# Nanobody mutants against a DUF1330 domain-containing protein

The nanobody covers a largely helical surface of a bacterial DUF1330 domain-containing protein, where two stretches of the chain present nonpolar side chains alongside charged and polar ones. All effects on binding described here come from a model that predicts structures, and neither the structures nor the outcomes are laboratory measurements.

Target sequence: MSAYLVGDITITDAEAYAEYAKLVPSIIEKHAGRYLVRGGNAEIREGDWEPDRMVVLEFPSKQAAIDFLEDPAYAPVAAIRHANAETRLVLVEGYE

Starting nanobody: EVQLVESGGGLVQPGRSLTLSCAASGFTTEPAINGWYRQAPGKQRELVAAIYKKAIFYADSVKGRFTISRDNAKNSIYLQMNSLRPEDTALYYCALIAVYEDDGIYTFNMYWGQGTQVTVSS

Computed backbone of the complex, before any changes:
Amino acid sequence: MSAYLVGDITITDAEAYAEYAKLVPSIIEKHAGRYLVRGGNAEIREGDWEPDRMVVLEFPSKQAAIDFLEDPAYAPVAAIRHANAETRLVLVEGYE
Amino acid sequence: EVQLVESGGGLVQPGRSLTLSCAASGFTTEPAINGWYRQAPGKQRELVAAIYKKAIFYADSVKGRFTISRDNAKNSIYLQMNSLRPEDTALYYCALIAVYEDDGIYTFNMYWGQGTQVTVSS
């Protein structure tokens, strides 16, 4: 059953954030993940949620997504994002 | 063969300072991510501070008290720990993440030191 990491990211330092964006795809790929959405244009259709940079990652299983999140190499790379952006991130199981 | 050797740990009273050092040898890769992690008894190992190029990260629990630095000439990484608290008691590990780039593909190899104990107690 596929699983998804859905992120809403407000970048506070674009130059520093770019280092994170350069490094993280290789770690995602190591865990068989892939981008479905990577900063694509978002339009508000209902409600008062105002997203900024939207990211959707697909993983082949919930465990694969957890293994990605807990990869020791990911922690310091993710720290670059944490220092240079405000993030809301949720892991959700797919429909099947 | 990458080797990391930590030093500077010890027993100190609350409010005091310590400087941890990490000497790296056998490393030829640039750039590298350098980090300090800690593990308290019964807890998971956590990232305390990291440095990569100009990017620096600190865990919320240590912001304003700890400072990570790197001396490339000495191939050494430091953690200055000020205003120490009992909650900072842990085994502190130096980590180096070698970042290899080949044809746009990044590979990460992680190396750990053996750790140095920091105990903050009256």

Numbering is sequential along each chain rather than by an antibody scheme, and residues belong to the nanobody unless marked as the target's. At the start, I33 in CDR1, L47 in the framework and I97 in CDR3 gather around target P76. CDR2 reaches target E15, E19 and I80, while CDR3 also covers target K22, L23, S26, I27 and P72. Each mutant is made from and compared with the reference, the best design up to that point.

## 1. I97V/Y106I

I97V/Y106I leaves predicted binding about the same. In CDR3, the shorter V97 only grazes target P76. I106 gives up the tyrosine's contact with target L23 but keeps target K22 and the backbone hydrogen bond to target S26. New contacts may offset these losses: V99 meets target L23, and E101 forms a salt bridge with target K22. Neither mutation is kept.

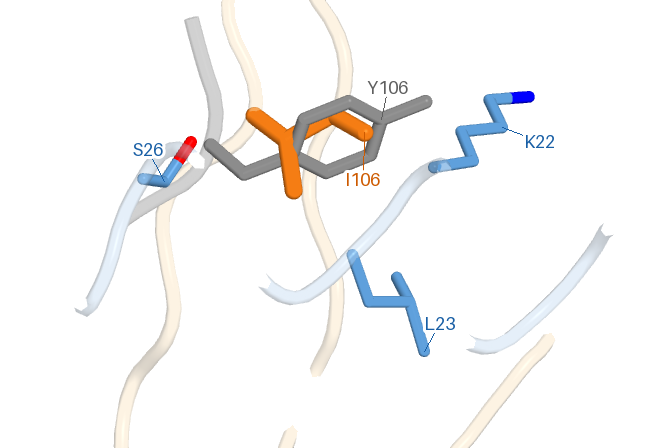
Y106I beside target K22, L23 and S26, with the old side chain in gray, the new one in orange and target residues in blue. The close-ups each come from a single predicted structure, whose polar contacts are dashed; the description keeps to bonds found in a majority of the models.

## 2. K53Y/F108W

K53Y/F108W ranks about level with the reference. In CDR2, Y53 still rests against target E19, losing both the lysine's salt bridge to it and the like-charge approach to target K22. In CDR3, W108 keeps target I27, exchanges target L23 for A73 and hydrogen bonds to target S26. These changes may cancel, and the starting design remains the reference.

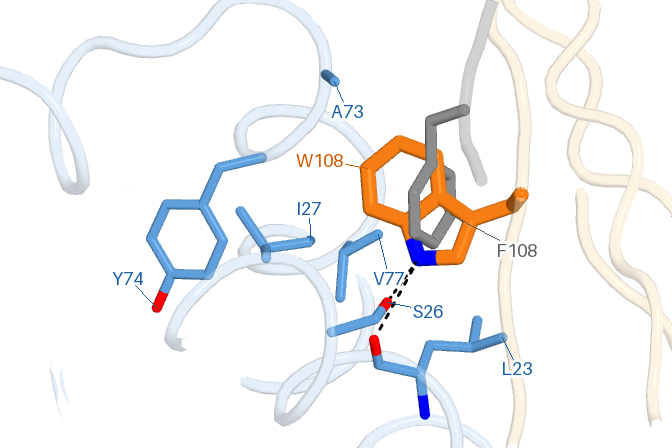
F108W among target L23, S26, I27 and A73.

## 3. F108Q

F108Q gives a large predicted gain. Glutamine preserves the phenylalanine's packing against target L23 and I27 and adds hydrogen bonds to target S26 and the backbone of target L23. Elsewhere, Y37, I97 and V99 gain contacts with target P72, A73 and L23, respectively, although A55 leaves target I80 and Y106 leaves target L23. The hydrogen bonds may help, or removing a bulky ring may let the surrounding interface settle. This mutant becomes the reference.

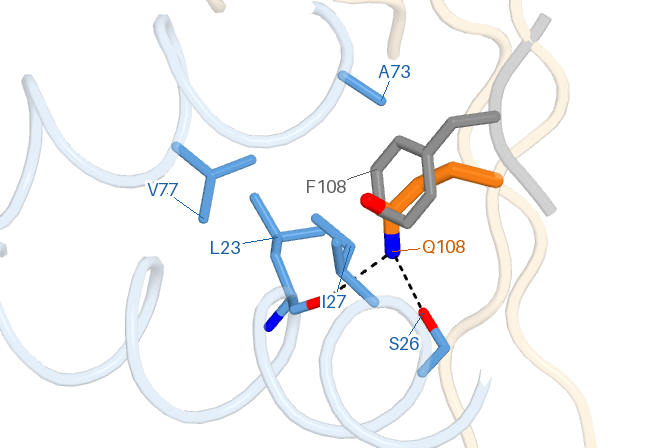
F108Q with target L23, S26 and I27.

## 4. Y52F/M110W

Predicted binding is much weaker with Y52F/M110W. Lacking the hydroxyl, F52 in CDR2 keeps target I80 but touches target E19 instead of L23. The large W110 in CDR3 keeps target A73 and shifts from target P72 to P76. Framework Y37 loses its packing and hydrogen bond with target P72, and L47 loses target A75. Disturbed framework contacts are a plausible cause, though the two mutations cannot be separated here. Both are discarded.

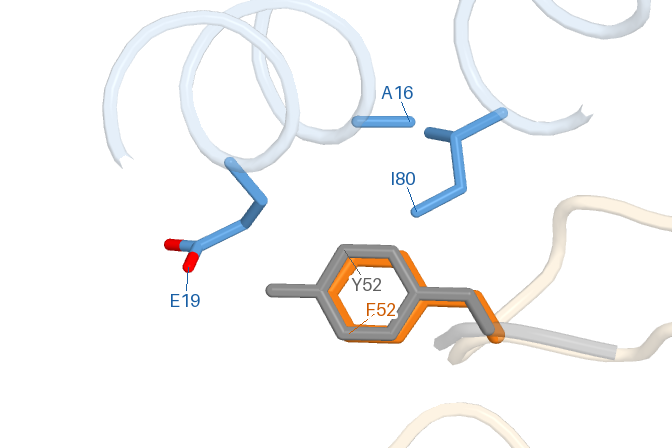
Y52F near target A16, E19 and I80, with the old binder laid onto the new pose.

## 5. F57V/M110V

The predicted effect of F57V/M110V is strongly negative. V57 in CDR2 still touches target A79, as phenylalanine does. V110 retains target A73 but falls short of target P72, and Y37 also stops packing against that proline. Both mutations remove nonpolar surface, so either could contribute. The reference is unchanged.

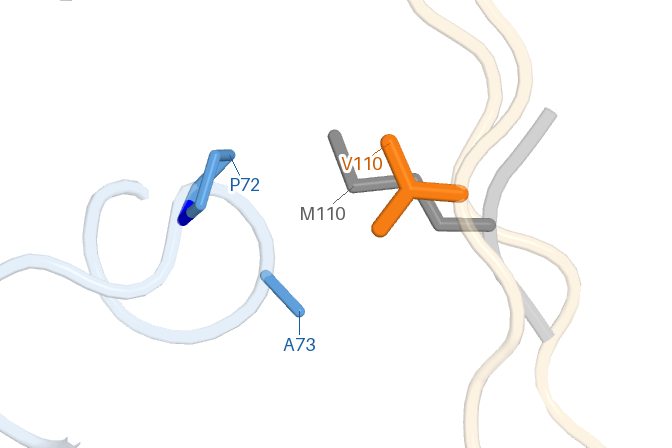
M110V beside target P72 and A73.

## 6. T29V

T29V makes essentially no difference to predicted binding. Neither threonine nor the similarly sized valine holds a consistent target contact from this CDR1 position, so exchanging a hydroxyl for a methyl group probably leaves the interface alone. T29 is retained.

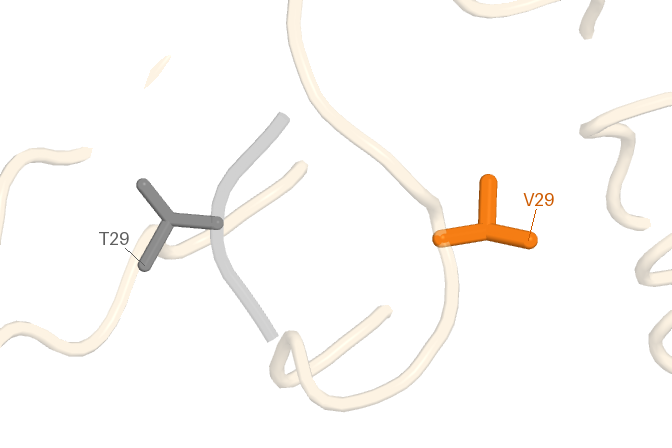
T29V with the old binder laid onto the new pose and no target residue close enough to draw.

## 7. V99M

V99M brings a large predicted loss. This CDR3 position lies against target L23 before and after, and Y52 even gains a hydrogen bond to target E19, so the contacts do not explain the result. A compact, branched valine may support the loop better than a long, flexible methionine. V99 stays.

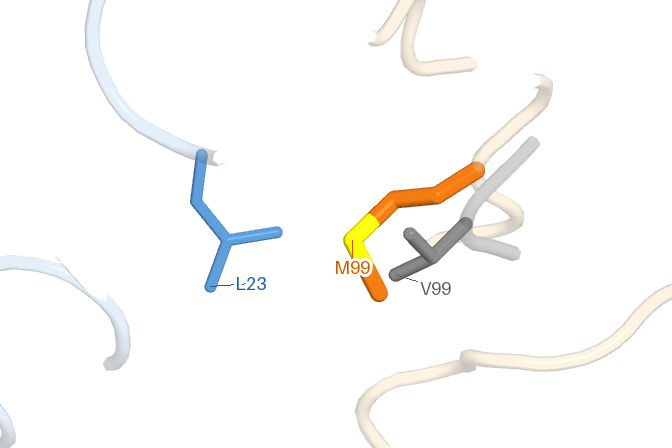
V99M next to target L23.

## 8. I97V

I97V on its own ranks far lower than the reference. Isoleucine spans target A73 and P76, whereas valine, one carbon smaller, merely brushes the latter. Y37 also loses its packing against target P72. The shorter side chain probably leaves a gap. Because mutant 1 carries the same mutation without a predicted loss, its cost appears to depend on the rest of CDR3. I97 is retained.

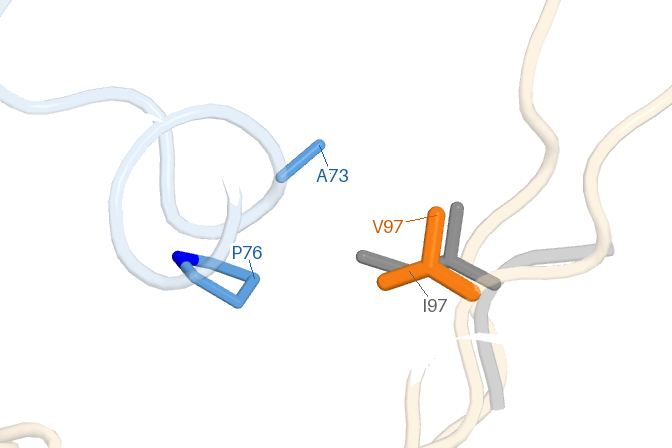
I97V facing target A73 and P76.

## 9. I33Q/Y52W

With I33Q/Y52W, predicted binding is far weaker. In the reference, I33 sits against target P76 and Y52 against target L23 and I80. Neither new side chain can be placed reliably, so their contacts are unknown. A polar amide at a nonpolar contact and an enlarged CDR2 ring are both possible causes. Neither is carried forward.

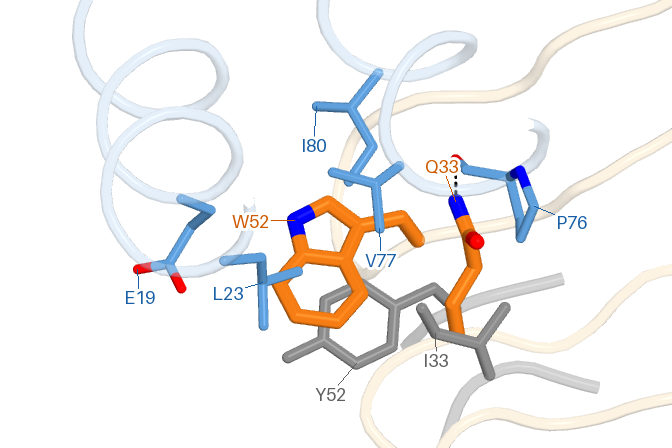
I33Q and Y52W with target E19, L23, P76 and I80.

## 10. M110V

M110V alone has a strongly negative predicted effect. Methionine reaches target P72 and A73, while valine reaches only the alanine, which suggests that length matters here. This mutation is sufficient for a large predicted loss like that of mutant 5, although the effect of F57V remains unknown. The reference keeps M110.

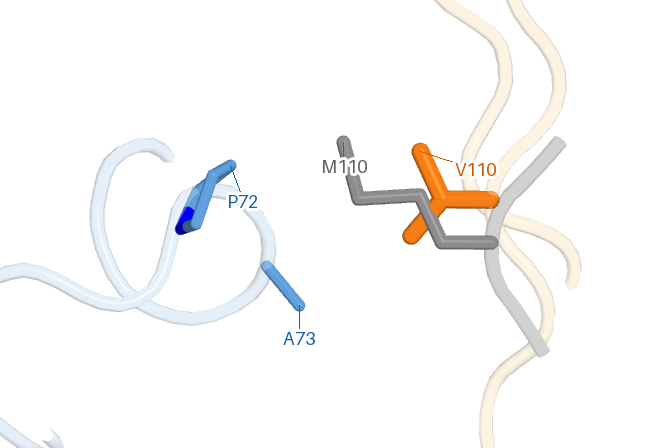
M110V with target P72 and A73.

## 11. N34V/Q108L

N34V/Q108L ranks higher than the reference. Position 34 in CDR1 has no persistent target contact in either form. L108 keeps the packing against target L23 and I27 but loses the glutamine's hydrogen bonds, and the Y106 backbone no longer bonds to target S26. These bonds therefore seem dispensable in this setting. Leucine may suit its nonpolar neighbors, or V34 may help from within the nanobody, but neither is tested alone. Both enter the new reference.

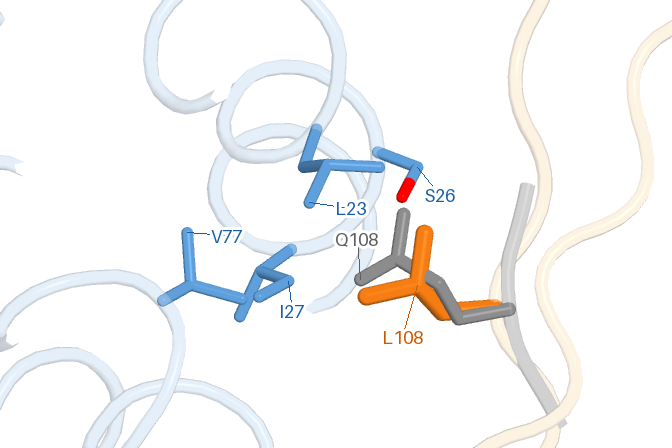
Q108L among target L23, S26, I27 and V77.

## 12. A50L

A large predicted loss follows from A50L. In CDR2, alanine only skims target P76, and leucine packs against it. Although I97 also gains that contact and Y52 and K53 close on target E19, I33 loses target P76 and Y37 loses both its packing and its hydrogen bond with target P72. The added bulk appears to displace existing contacts. A50 is kept.

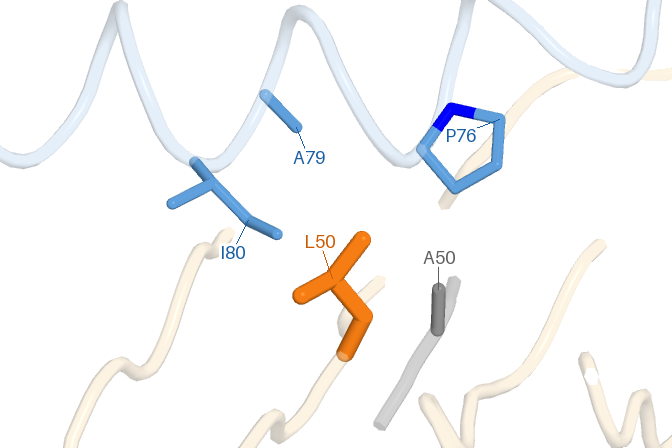
A50L near target P76, A79 and I80.

## 13. I33V

Predicted binding is weaker with I33V. Both side chains touch target P76, so the contact pattern offers no clear explanation. The smaller valine may simply cover less of the proline ring. I33 remains in the reference.

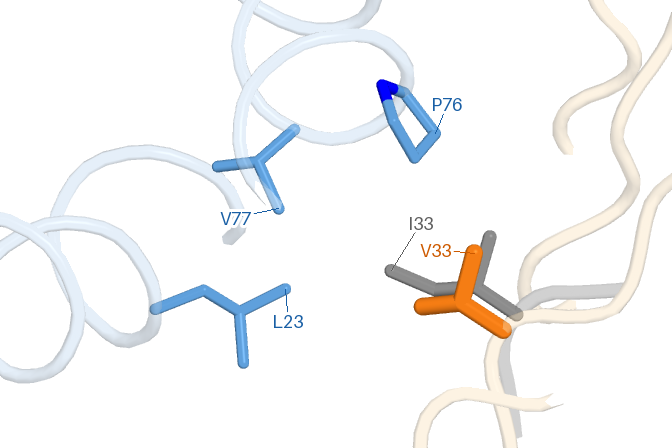
I33V with target L23, P76 and V77.

## 14. M110Y

M110Y ranks far lower. Tyrosine holds target A73 but not P72, and I97 loses its own contact with target A73. Valine, tryptophan and tyrosine at position 110 all miss target P72, suggesting that the slender, flexible methionine fits where a short branch or a rigid ring does not. The mutation is dropped.

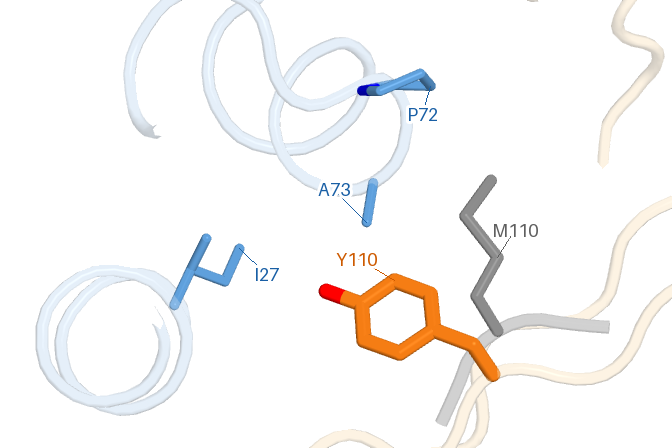
M110Y beside target I27, P72 and A73.

## 15. T29V

T29V, now made in the reference carrying V34 and L108, has a neutral predicted effect. As in mutant 6, neither side chain engages the target consistently, which fits a position outside the interface. The reference stays as it is.

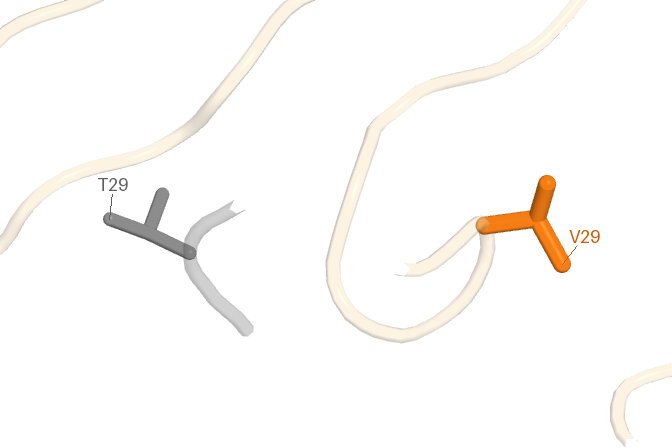
T29V with the old binder overlaid on the new pose and no target residue within drawing range.

## 16. A55F

A55F yields a predicted gain. In the reference, this CDR2 alanine has no steady partner on the target. Phenylalanine reaches target A16, E19 and I80 with no contact lost elsewhere. The ring probably covers open surface between the two helical stretches, including the nonpolar part of the glutamate side chain. A55F is carried forward.

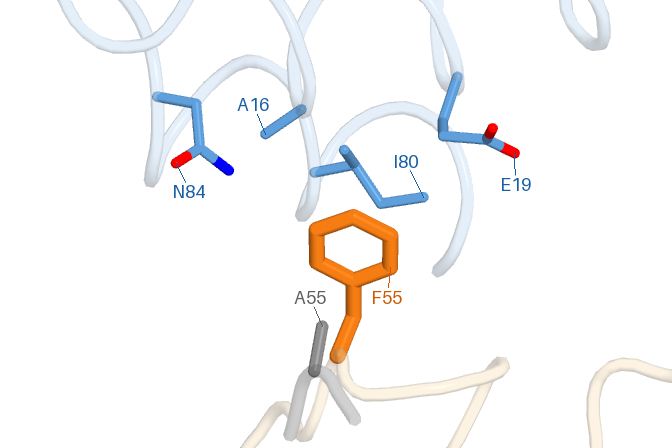
A55F among target A16, E19, I80 and N84.

## The final design and what the predictions favor

The best design is mutant 16, which differs from the start by N34V/A55F/F108L. It ranks far higher than the starting nanobody, and its interface is predicted with confidence.

Final nanobody: EVQLVESGGGLVQPGRSLTLSCAASGFTTEPAIVGWYRQAPGKQRELVAAIYKKFIFYADSVKGRFTISRDNAKNSIYLQMNSLRPEDTALYYCALIAVYEDDGIYTLNMYWGQGTQVTVSS

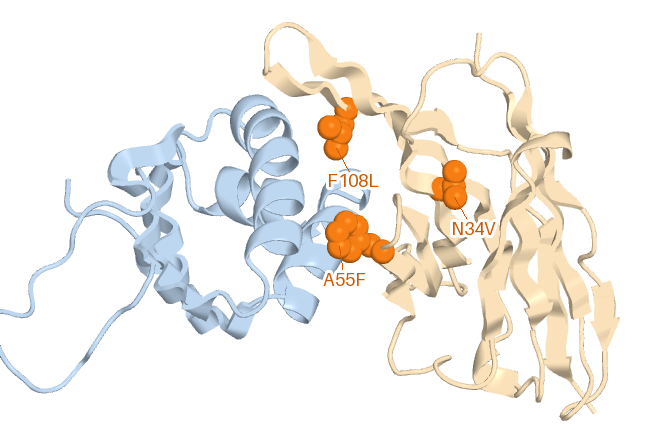
The whole final complex, with the target in pale blue, the binder in pale orange and side chains that differ from the start as orange spheres.

The predictions favor a closely fitted, mostly nonpolar surface over target P72, A73 and P76. Isoleucine is preferred to valine at positions 33 and 97, and methionine to every alternative tried at 110. Framework Y37, L47 and W112 complete this region, with Y37 hydrogen bonding to the backbone of target P72.

Along target L23 and I27, the predictions favor a compact valine at 99 and a medium-sized, nonaromatic side chain at 108, either glutamine or, together with V34, leucine. An aromatic ring is favored at 55, facing target A16, E19 and I80. Y52, F57, Y106 and the salt bridge from K53 to target E19 also line the interface, but no single mutant isolates their contributions.

The changes to avoid, according to the predictions, are shortening the side chains at 33, 97 or 110, enlarging those at 50 or 99, and placing a ring at 110. Extra bulk appears useful where it reaches uncovered target surface while leaving the packing around the target's two prolines intact.